# Shaping a nanobody against a ketosteroid isomerase-like protein

A glutamate stood out as the lone acidic residue in a site otherwise rich in hydrophobic side chains, prolines and a pair of arginines. The site belonged to a ketosteroid isomerase-like protein from Pseudonocardiaceae, and the binder was a nanobody. All structures and binding effects described here were computed, not measured.

Target sequence: MSQPASPREVAESLSKRFRNRSWAELSELYDENAVVEHPFALPQPMRTEGRAALHERFLSAPTRPFEMSWSAEVIYQTDDPEVVIMQYDSTLTAKEGGKTVTGANLLVIRVRDGRIVHSVDFHNHAAFATLME

Starting nanobody: QVQLAESGGGLVQAGGSLRLSCAASGRTFSINTMGWFRQAPGKERDFVAGINLPDDLTYYADSVKGRFTITRDNYKNTLYLQMDSLKPEDTAVYYCKGLLFSKRAFSDVDVWGQGTLVTVSS

Predicted structure:
């Protein structure tokens, strides 16, 4: 009936669901066989394969020792019609003590048939880790 | 470190039942989510069932809903998978998985067991 969501529309839905803490609804945006990479993950790059594994990670979000807020979002179109880049800042607030850290994030998102098939998620893990010091 | 050890696999006739166990040891307080995955020969590893430990919220792959039940025993740090109405297509190596948040890495980290073979004969 409706046309598949564009890459920009999918990225907007992703950010909206994260901001609304709709953890159980995030994996619906991903293809069954989607791959998400985290090149800056410590101690080494990390890769998550499949919608089910992503769902598990999203559902674990409330157990984290911090809250996250999202700001300064910009979505860039690219020459590839399947690919958008989303830039935003996240401010993490420790649940104990209230310390905060703000860091930049950049996601390179490939969308086909209204679903994310591949995402490369650049997070400032090293900066965010200072939250727990 | 966290270590996971599966047991309870074996040979069972179609329509039968098995209960898998996954014993967690080590720094188990850091585990946030546990679950079961399976891998048939020549296939990719597929999600089966998971449980979010703080609130015991469970979730299942469509192919096993109504037939499989995931539970845990907080006192023994053990995860269970009750598998009923087994079918030949359930034949696979079943892996227990834990997901923990590493403060040092500021990242989620996976821990996997060695796997236990389940064979369902027709």
């Amino acid at each position: 009936m409706s046309q598949p969501a564009s890459p920009r529309e999918v990225a907007e839905s992703l950010s909206k669901r994260f901001r609304n803490r709709s953890w159980a609804e995030l994996s619906e945006l991903y293809d069954e066989n989607a791959v998400v990479e985290h090149p800056f993950a410590l101690p080494q790059p990390m890769r998550t394969e499949g919608r089910a594994a992503l769902h598990e990670r999203f559902l674990s979000a409330p157990t984290r020792p911090f809250e996250m807020s999202w700001s300064a979002e910009v979505i860039y179109q690219t020459d590839d019609p399947e690919v958008v880049i989303m830039q935003y800042d996240s401010t993490l607030t420790a649940k104990e003590g209230g310390k905060t850290v703000t860091g930049a994030n950049l996601l390179v998102i490939r969308v086909r048939d209204g679903r994310i098939v591949h995402s490369v998620d650049f997070h400032n893990h090293a900066a965010f880790a200072t939250l727990m010091e | 470190q966290v270590q996971l050890a599966e047991s309870g696999g074996g040979l069972v006739q179609a329509g039968g039942s098995l209960r898998l166990s996954c014993a967690a040891s080590g720094r188990t307080f850091s585990i946030n989510t546990m679950g079961w995955f399976r891998q048939a020969p020549g296939k990719e590893r597929d999600f089966v069932a998971g449980i979010n430990l703080p609130d015991d919220l469970t979730y299942y792959a469509d192919s096993v809903k109504g037939r499989f039940t995931i539970t845990r025993d907080n006192y023994k740090n053990t995860l269970y998978l009750q598998m009923d109405s087994l079918k030949p297509e359930d034949t696979a190596v079943y892996y227990c998985k834990g997901l923990l948040f590493s403060k040092r890495a500021f990242s989620d980290v996976d821990v996997w067991g060695q796997g236990t073979l389940v064979t369902v004969s027709s």

Numbering runs sequentially along each chain and follows no antibody scheme. Each variant was compared with its parent, the best design up to that point.

## CDR3 and the hydrophobic patch

The first variant, Phe101→Trp/Asp110→Ser in CDR3, was predicted to weaken binding. In the parent, Phe101 lay against target Arg64, Pro65 and Phe66, while Asp110 formed a salt bridge with target Arg57. The variant could not be placed reliably, and either the larger ring or the lost charge could have been responsible.

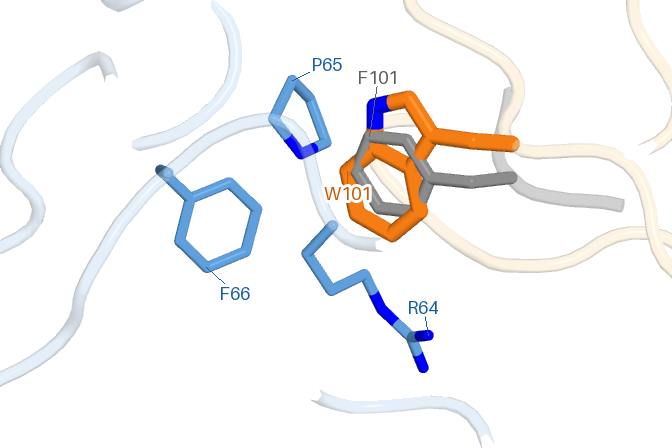
Phe101→Trp beside target Arg64, Pro65 and Phe66, with the old side chain in gray, the new one in orange and target residues in blue. In every panel, a dashed line is a polar contact in that particular model; the discussion ignores those that don't recur across predictions.

For Phe101→Lys/Ser107→Leu, the predicted outcome was a large loss of affinity. It put a charge in place of an aromatic ring and enlarged a serine that had only grazed target Leu42, Met46 and His125. No dependable model of the complex emerged, and the two effects could not be separated.

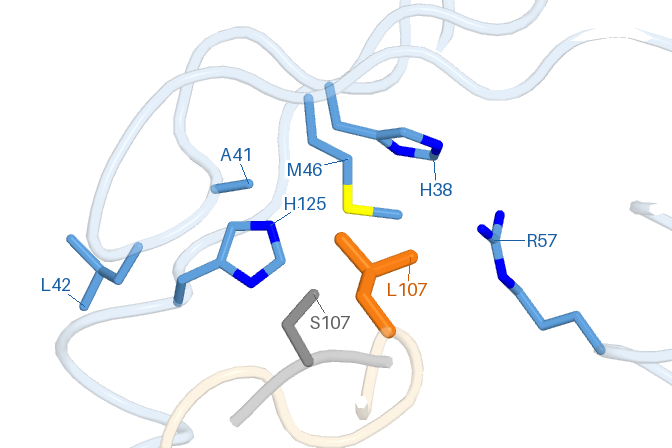
Ser107→Leu with nearby target residues, including Leu42, Met46 and His125.

With Phe106→Pro, modelled binding was greatly weakened relative to the parent. Phe106 had nestled among target Phe66, Leu92, Phe128, Ala129, Leu131 and Met132, its backbone hydrogen-bonded to His125. The variant's position was uncertain, but proline, which is small and constrains the backbone, probably could not cover this patch.

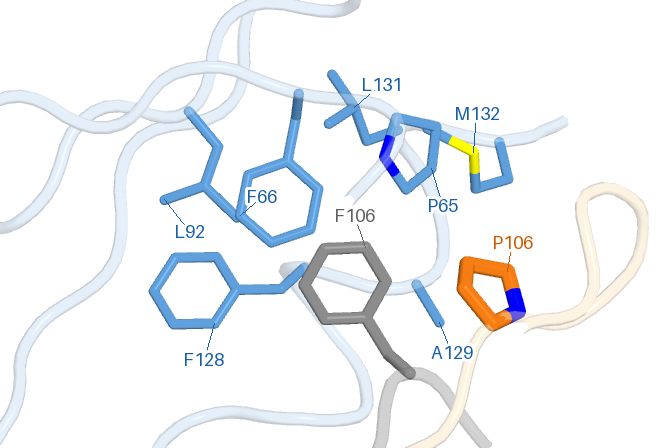
Phe106→Pro laid onto the parent's pose, near target Phe66, Leu92, Phe128 and Met132.

The Phe106→His/Asp110→Gln variant was expected to bind far less tightly than the parent. Histidine offered the hydrophobic patch a smaller, more polar ring, and glutamine removed the charge that had paired with target Arg57. Both may have contributed, although no trustworthy pose was available to examine.

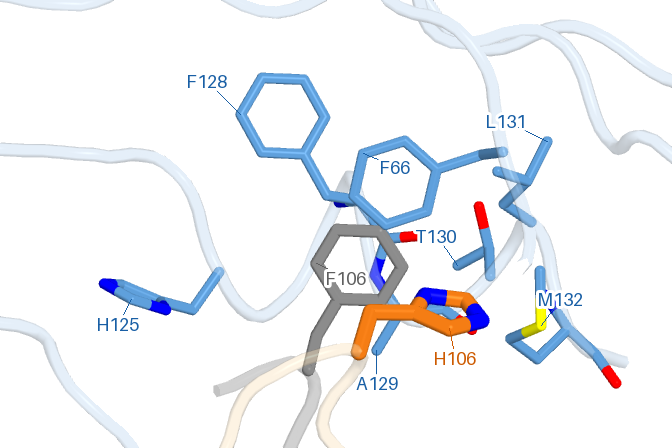
Phe106→His laid onto the parent's pose, near target Phe66, His125, Phe128 and Met132.

Phe106→Arg was computed to be a probable severe impairment. Again the nanobody found no well-defined placement. Arginine has ample size, but its charge is costly to bury, so the substitutions at 106 together suggested a need for both bulk and nonpolar character. The starting design remained the parent.

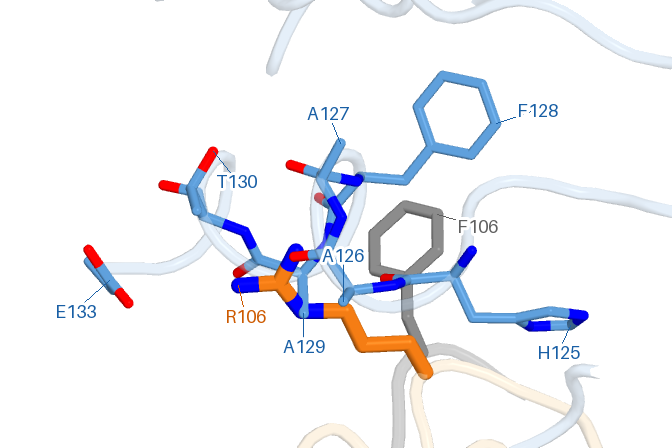
Phe106→Arg laid onto the parent's pose, near target His125, Phe128 and Ala129.

## The target's Leu42 loop and the stretch from Glu56 to Phe66

Set against the parent, Asn32→Leu/Ser107→Arg ranked higher for predicted binding. In CDR1, Asn32 had touched and hydrogen-bonded to target Thr63; leucine gave up that bond but spread across Ser60, Thr63 and Arg64. In CDR3, Arg107 rested on target Met46 and donated hydrogen bonds to the backbone of Leu42 and Gln44, a task suited to its long reach and branched tip.

Elsewhere, binder Asn52 gained a hydrogen bond to the backbone of target Leu59, binder Asp108 settled against target Arg57, and binder Phe101 lost touch with target Arg64. Neither substitution could be credited alone, and both were carried forward.

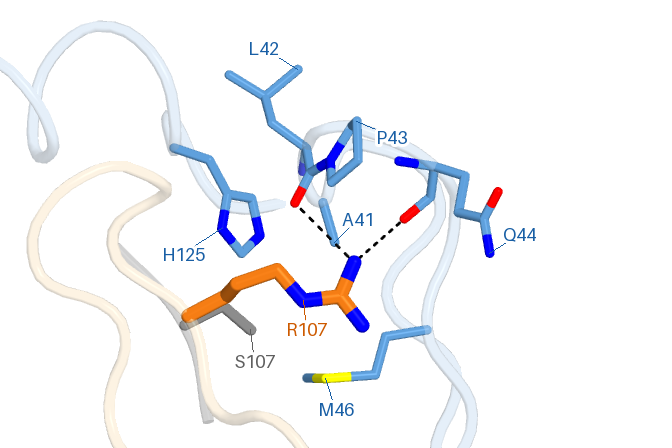
Ser107→Arg beside target Leu42, Pro43, Gln44 and Met46.

The prediction for Phe101→Leu in CDR3 was that it weakened binding sharply. The parent's ring still lay on target Pro65 and Phe66, whereas the variant had no reliable pose. Hydrophobicity alone seemed insufficient, perhaps because a flat aromatic face fits against proline and phenylalanine better than a branched chain does.

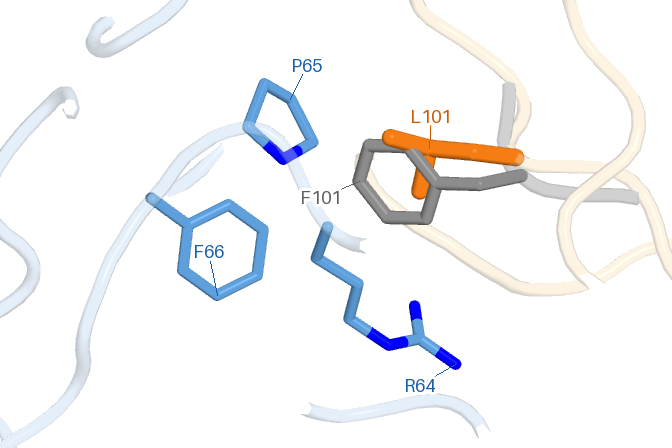
Phe101→Leu beside target Arg64, Pro65 and Phe66.

For Asn52→Gln in CDR2, the predicted outcome was a gain of affinity. Asparagine had bonded to the backbone of target Leu59. Glutamine instead leaned on Leu59 and hydrogen-bonded to Ser60, plausibly because its extra methylene extended the amide's reach.

The backbone of binder Leu53 also gained a hydrogen bond to target Thr63, while binder Tyr59, Lys97 and Asp108 lost packing against target Leu59, Glu56 and Arg57, respectively. This variant became the parent.

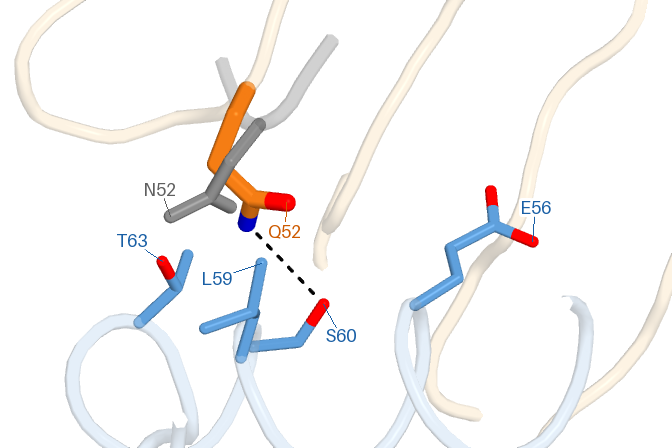
Asn52→Gln beside target Glu56, Leu59, Ser60 and Thr63.

With Ile31→Leu in CDR1, modelled binding was much weaker than the parent's. Isoleucine had only brushed target Thr63, and leucine made no persistent contact. Binder Phe47, Tyr59 and Phe101 gained packing, but the backbone bond from binder Leu53 to target Thr63 disappeared. The direct contacts did not explain so large a loss; altered branching may have disturbed the neighbouring loops.

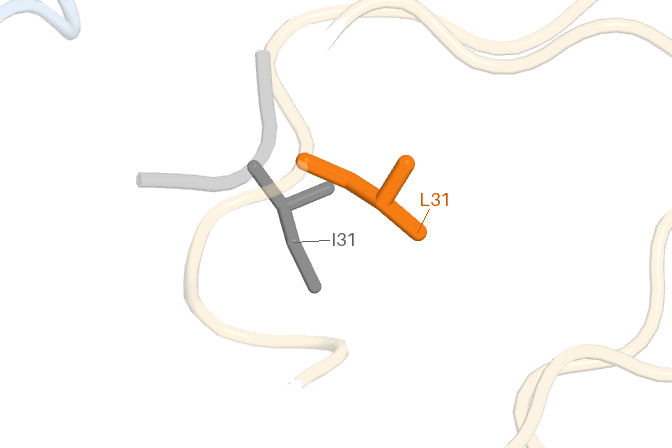
Ile31→Leu, with no target residue close enough to be drawn.

Taken alone, Leu32→Met was expected to make the nanobody bind far less tightly. Leucine had covered target Ser60, Thr63 and Arg64, but methionine held none of them steadily. The backbone bond from binder Leu53 was again lost, although Phe101 regained target Arg64. A flexible, unbranched chain apparently fitted this surface less well.

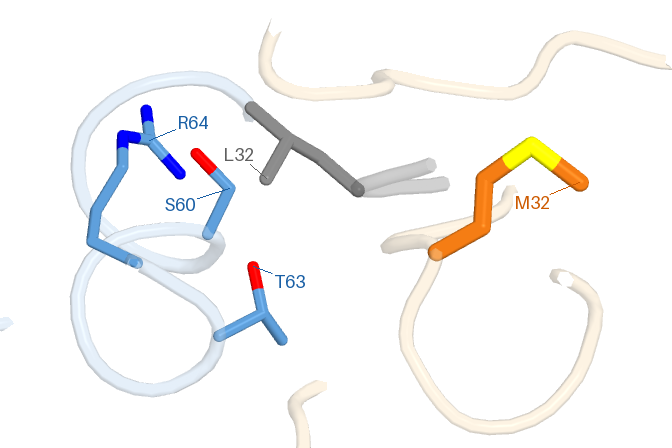
Leu32→Met beside target Ser60, Thr63 and Arg64.

Thr33→Ser, also in CDR1, was computed to be a probable improvement. Both residues touched target Glu56 and hydrogen-bonded to it, as suits a hydroxyl next to a carboxylate. The contacts therefore did not reveal why removing a methyl group helped. Ser33 was retained in the new parent.

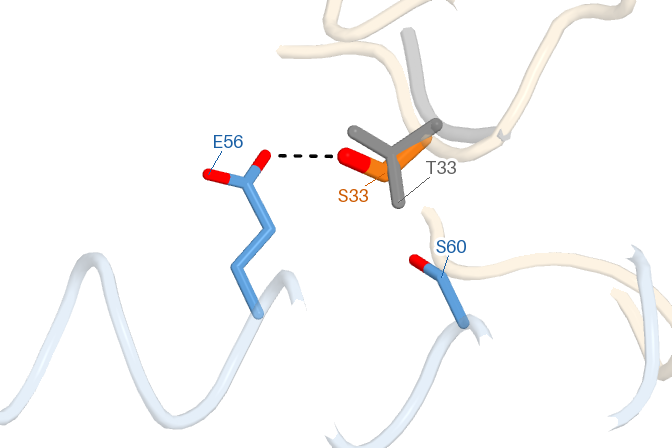
Thr33→Ser beside target Glu56 and Ser60.

## CDR3 on either side of Phe106

Compared with the parent, Lys103→Arg ranked about equally for predicted binding. Either side chain lay against target Pro65 and Met132, suggesting that the long stalk mattered more than the kind of charged tip. Lys103 was kept.

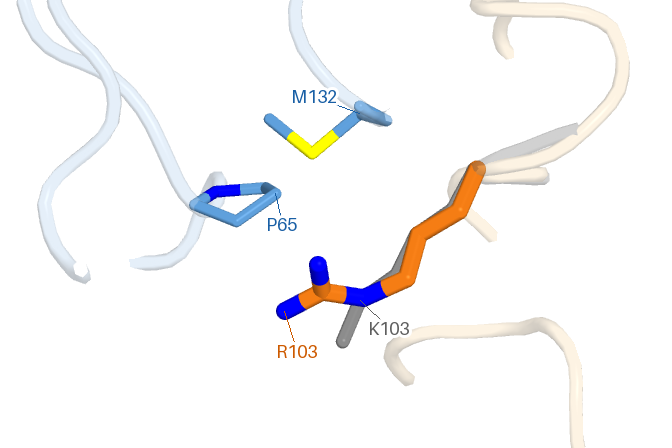
Lys103→Arg beside target Pro65 and Met132.

Phe101→Trp, now by itself, was predicted to weaken binding greatly. Tryptophan kept the contacts with target Pro65 and Phe66 and added Arg64. However, binder Leu32 lost target Thr63 and Arg64, and binder Gln52 lost its hydrogen bond to target Ser60. The larger ring appeared to gain its contact at the expense of the other loops.

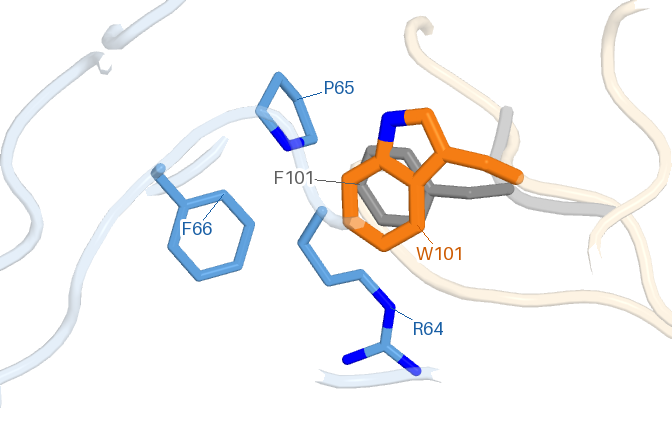
Phe101→Trp beside target Arg64, Pro65 and Phe66.

For Arg107→Lys, the predicted outcome was a loss of affinity. Lysine still touched target Met46 and bonded to the backbone of Leu42, but no longer to that of Gln44. Binder Asp110 also came near the like charge of target Glu56. Since the substitution preserved charge, arginine's advantage probably lay in bridging the backbone sites.

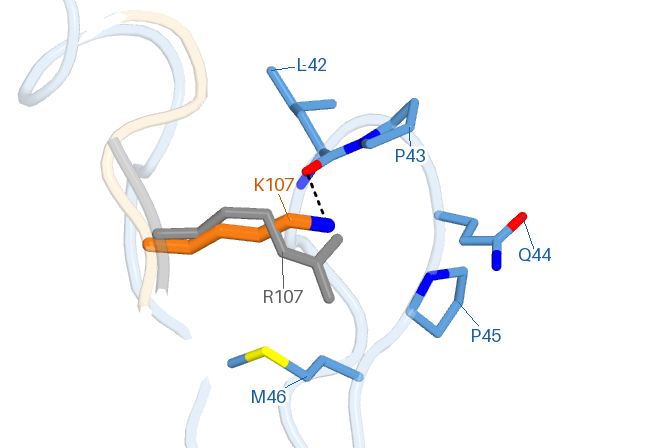
Arg107→Lys beside the target segment from Leu42 to Met46.

## CDR1 and CDR2 around target Ser60

With the reversion Gln52→Asn, modelled binding was weakened relative to the parent. The shorter side chain only skimmed target Glu56, Leu59 and Ser60, giving up the packing on Leu59 and the hydrogen bond to Ser60. Binder Pro54 gained contact with target Thr63, and binder Asp110 approached the like-charged Glu56. The result supported the inference that length mattered at 52.

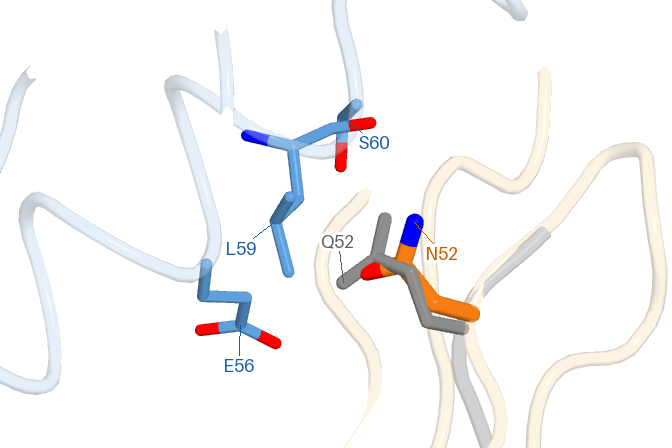
Gln52→Asn beside target Glu56, Leu59 and Ser60.

The Leu32→Arg variant was expected to bind far less tightly than the parent. Of leucine's target partners, arginine kept only Thr63. Binder Phe47 and Tyr59 gained packing, but binder Leu53 and Arg107 lost hydrogen bonds to target Thr63 and Gln44, respectively, and binder Pro54 left target Pro62. A long, positive side chain may have been hard to accommodate near target Arg64.

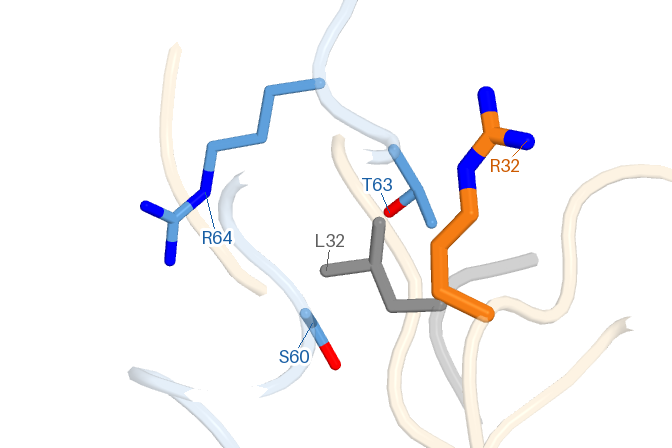
Leu32→Arg beside target Ser60, Thr63 and Arg64.

## The whole interface

The best design carried Asn32→Leu/Thr33→Ser/Asn52→Gln/Ser107→Arg. It ranked far above the starting nanobody for predicted binding, and its interface was modelled with confidence.

Final nanobody: QVQLAESGGGLVQAGGSLRLSCAASGRTFSILSMGWFRQAPGKERDFVAGIQLPDDLTYYADSVKGRFTITRDNYKNTLYLQMDSLKPEDTAVYYCKGLLFSKRAFRDVDVWGQGTLVTVSS

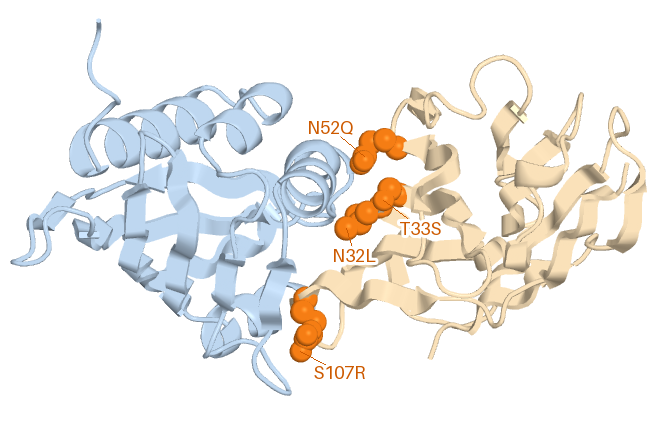
The final complex, with the target in pale blue, the binder in pale orange and side chains that differ from the start as orange spheres.

In the binder's CDR3, the predictions favored phenylalanine at 106 for the hydrophobic patch, phenylalanine at 101 against target Pro65 and Phe66, and arginine at 107 for the backbone of target Leu42 and Gln44. Position 103 accepted lysine or arginine. Binder Lys97, Asp108 and Asp110 formed salt bridges with target Glu56, Arg64 and Arg57, respectively, although none was tested in isolation.

In CDR1 and CDR2, the predictions favored isoleucine at 31, a compact, branched leucine at 32, a small hydroxyl at 33 for target Glu56, and glutamine's reach at 52 for target Ser60. They argued against proline or polar residues at 106, a larger ring or a nonaromatic chain at 101, long flexible chains at 32, and shorter replacements at 52 or 107.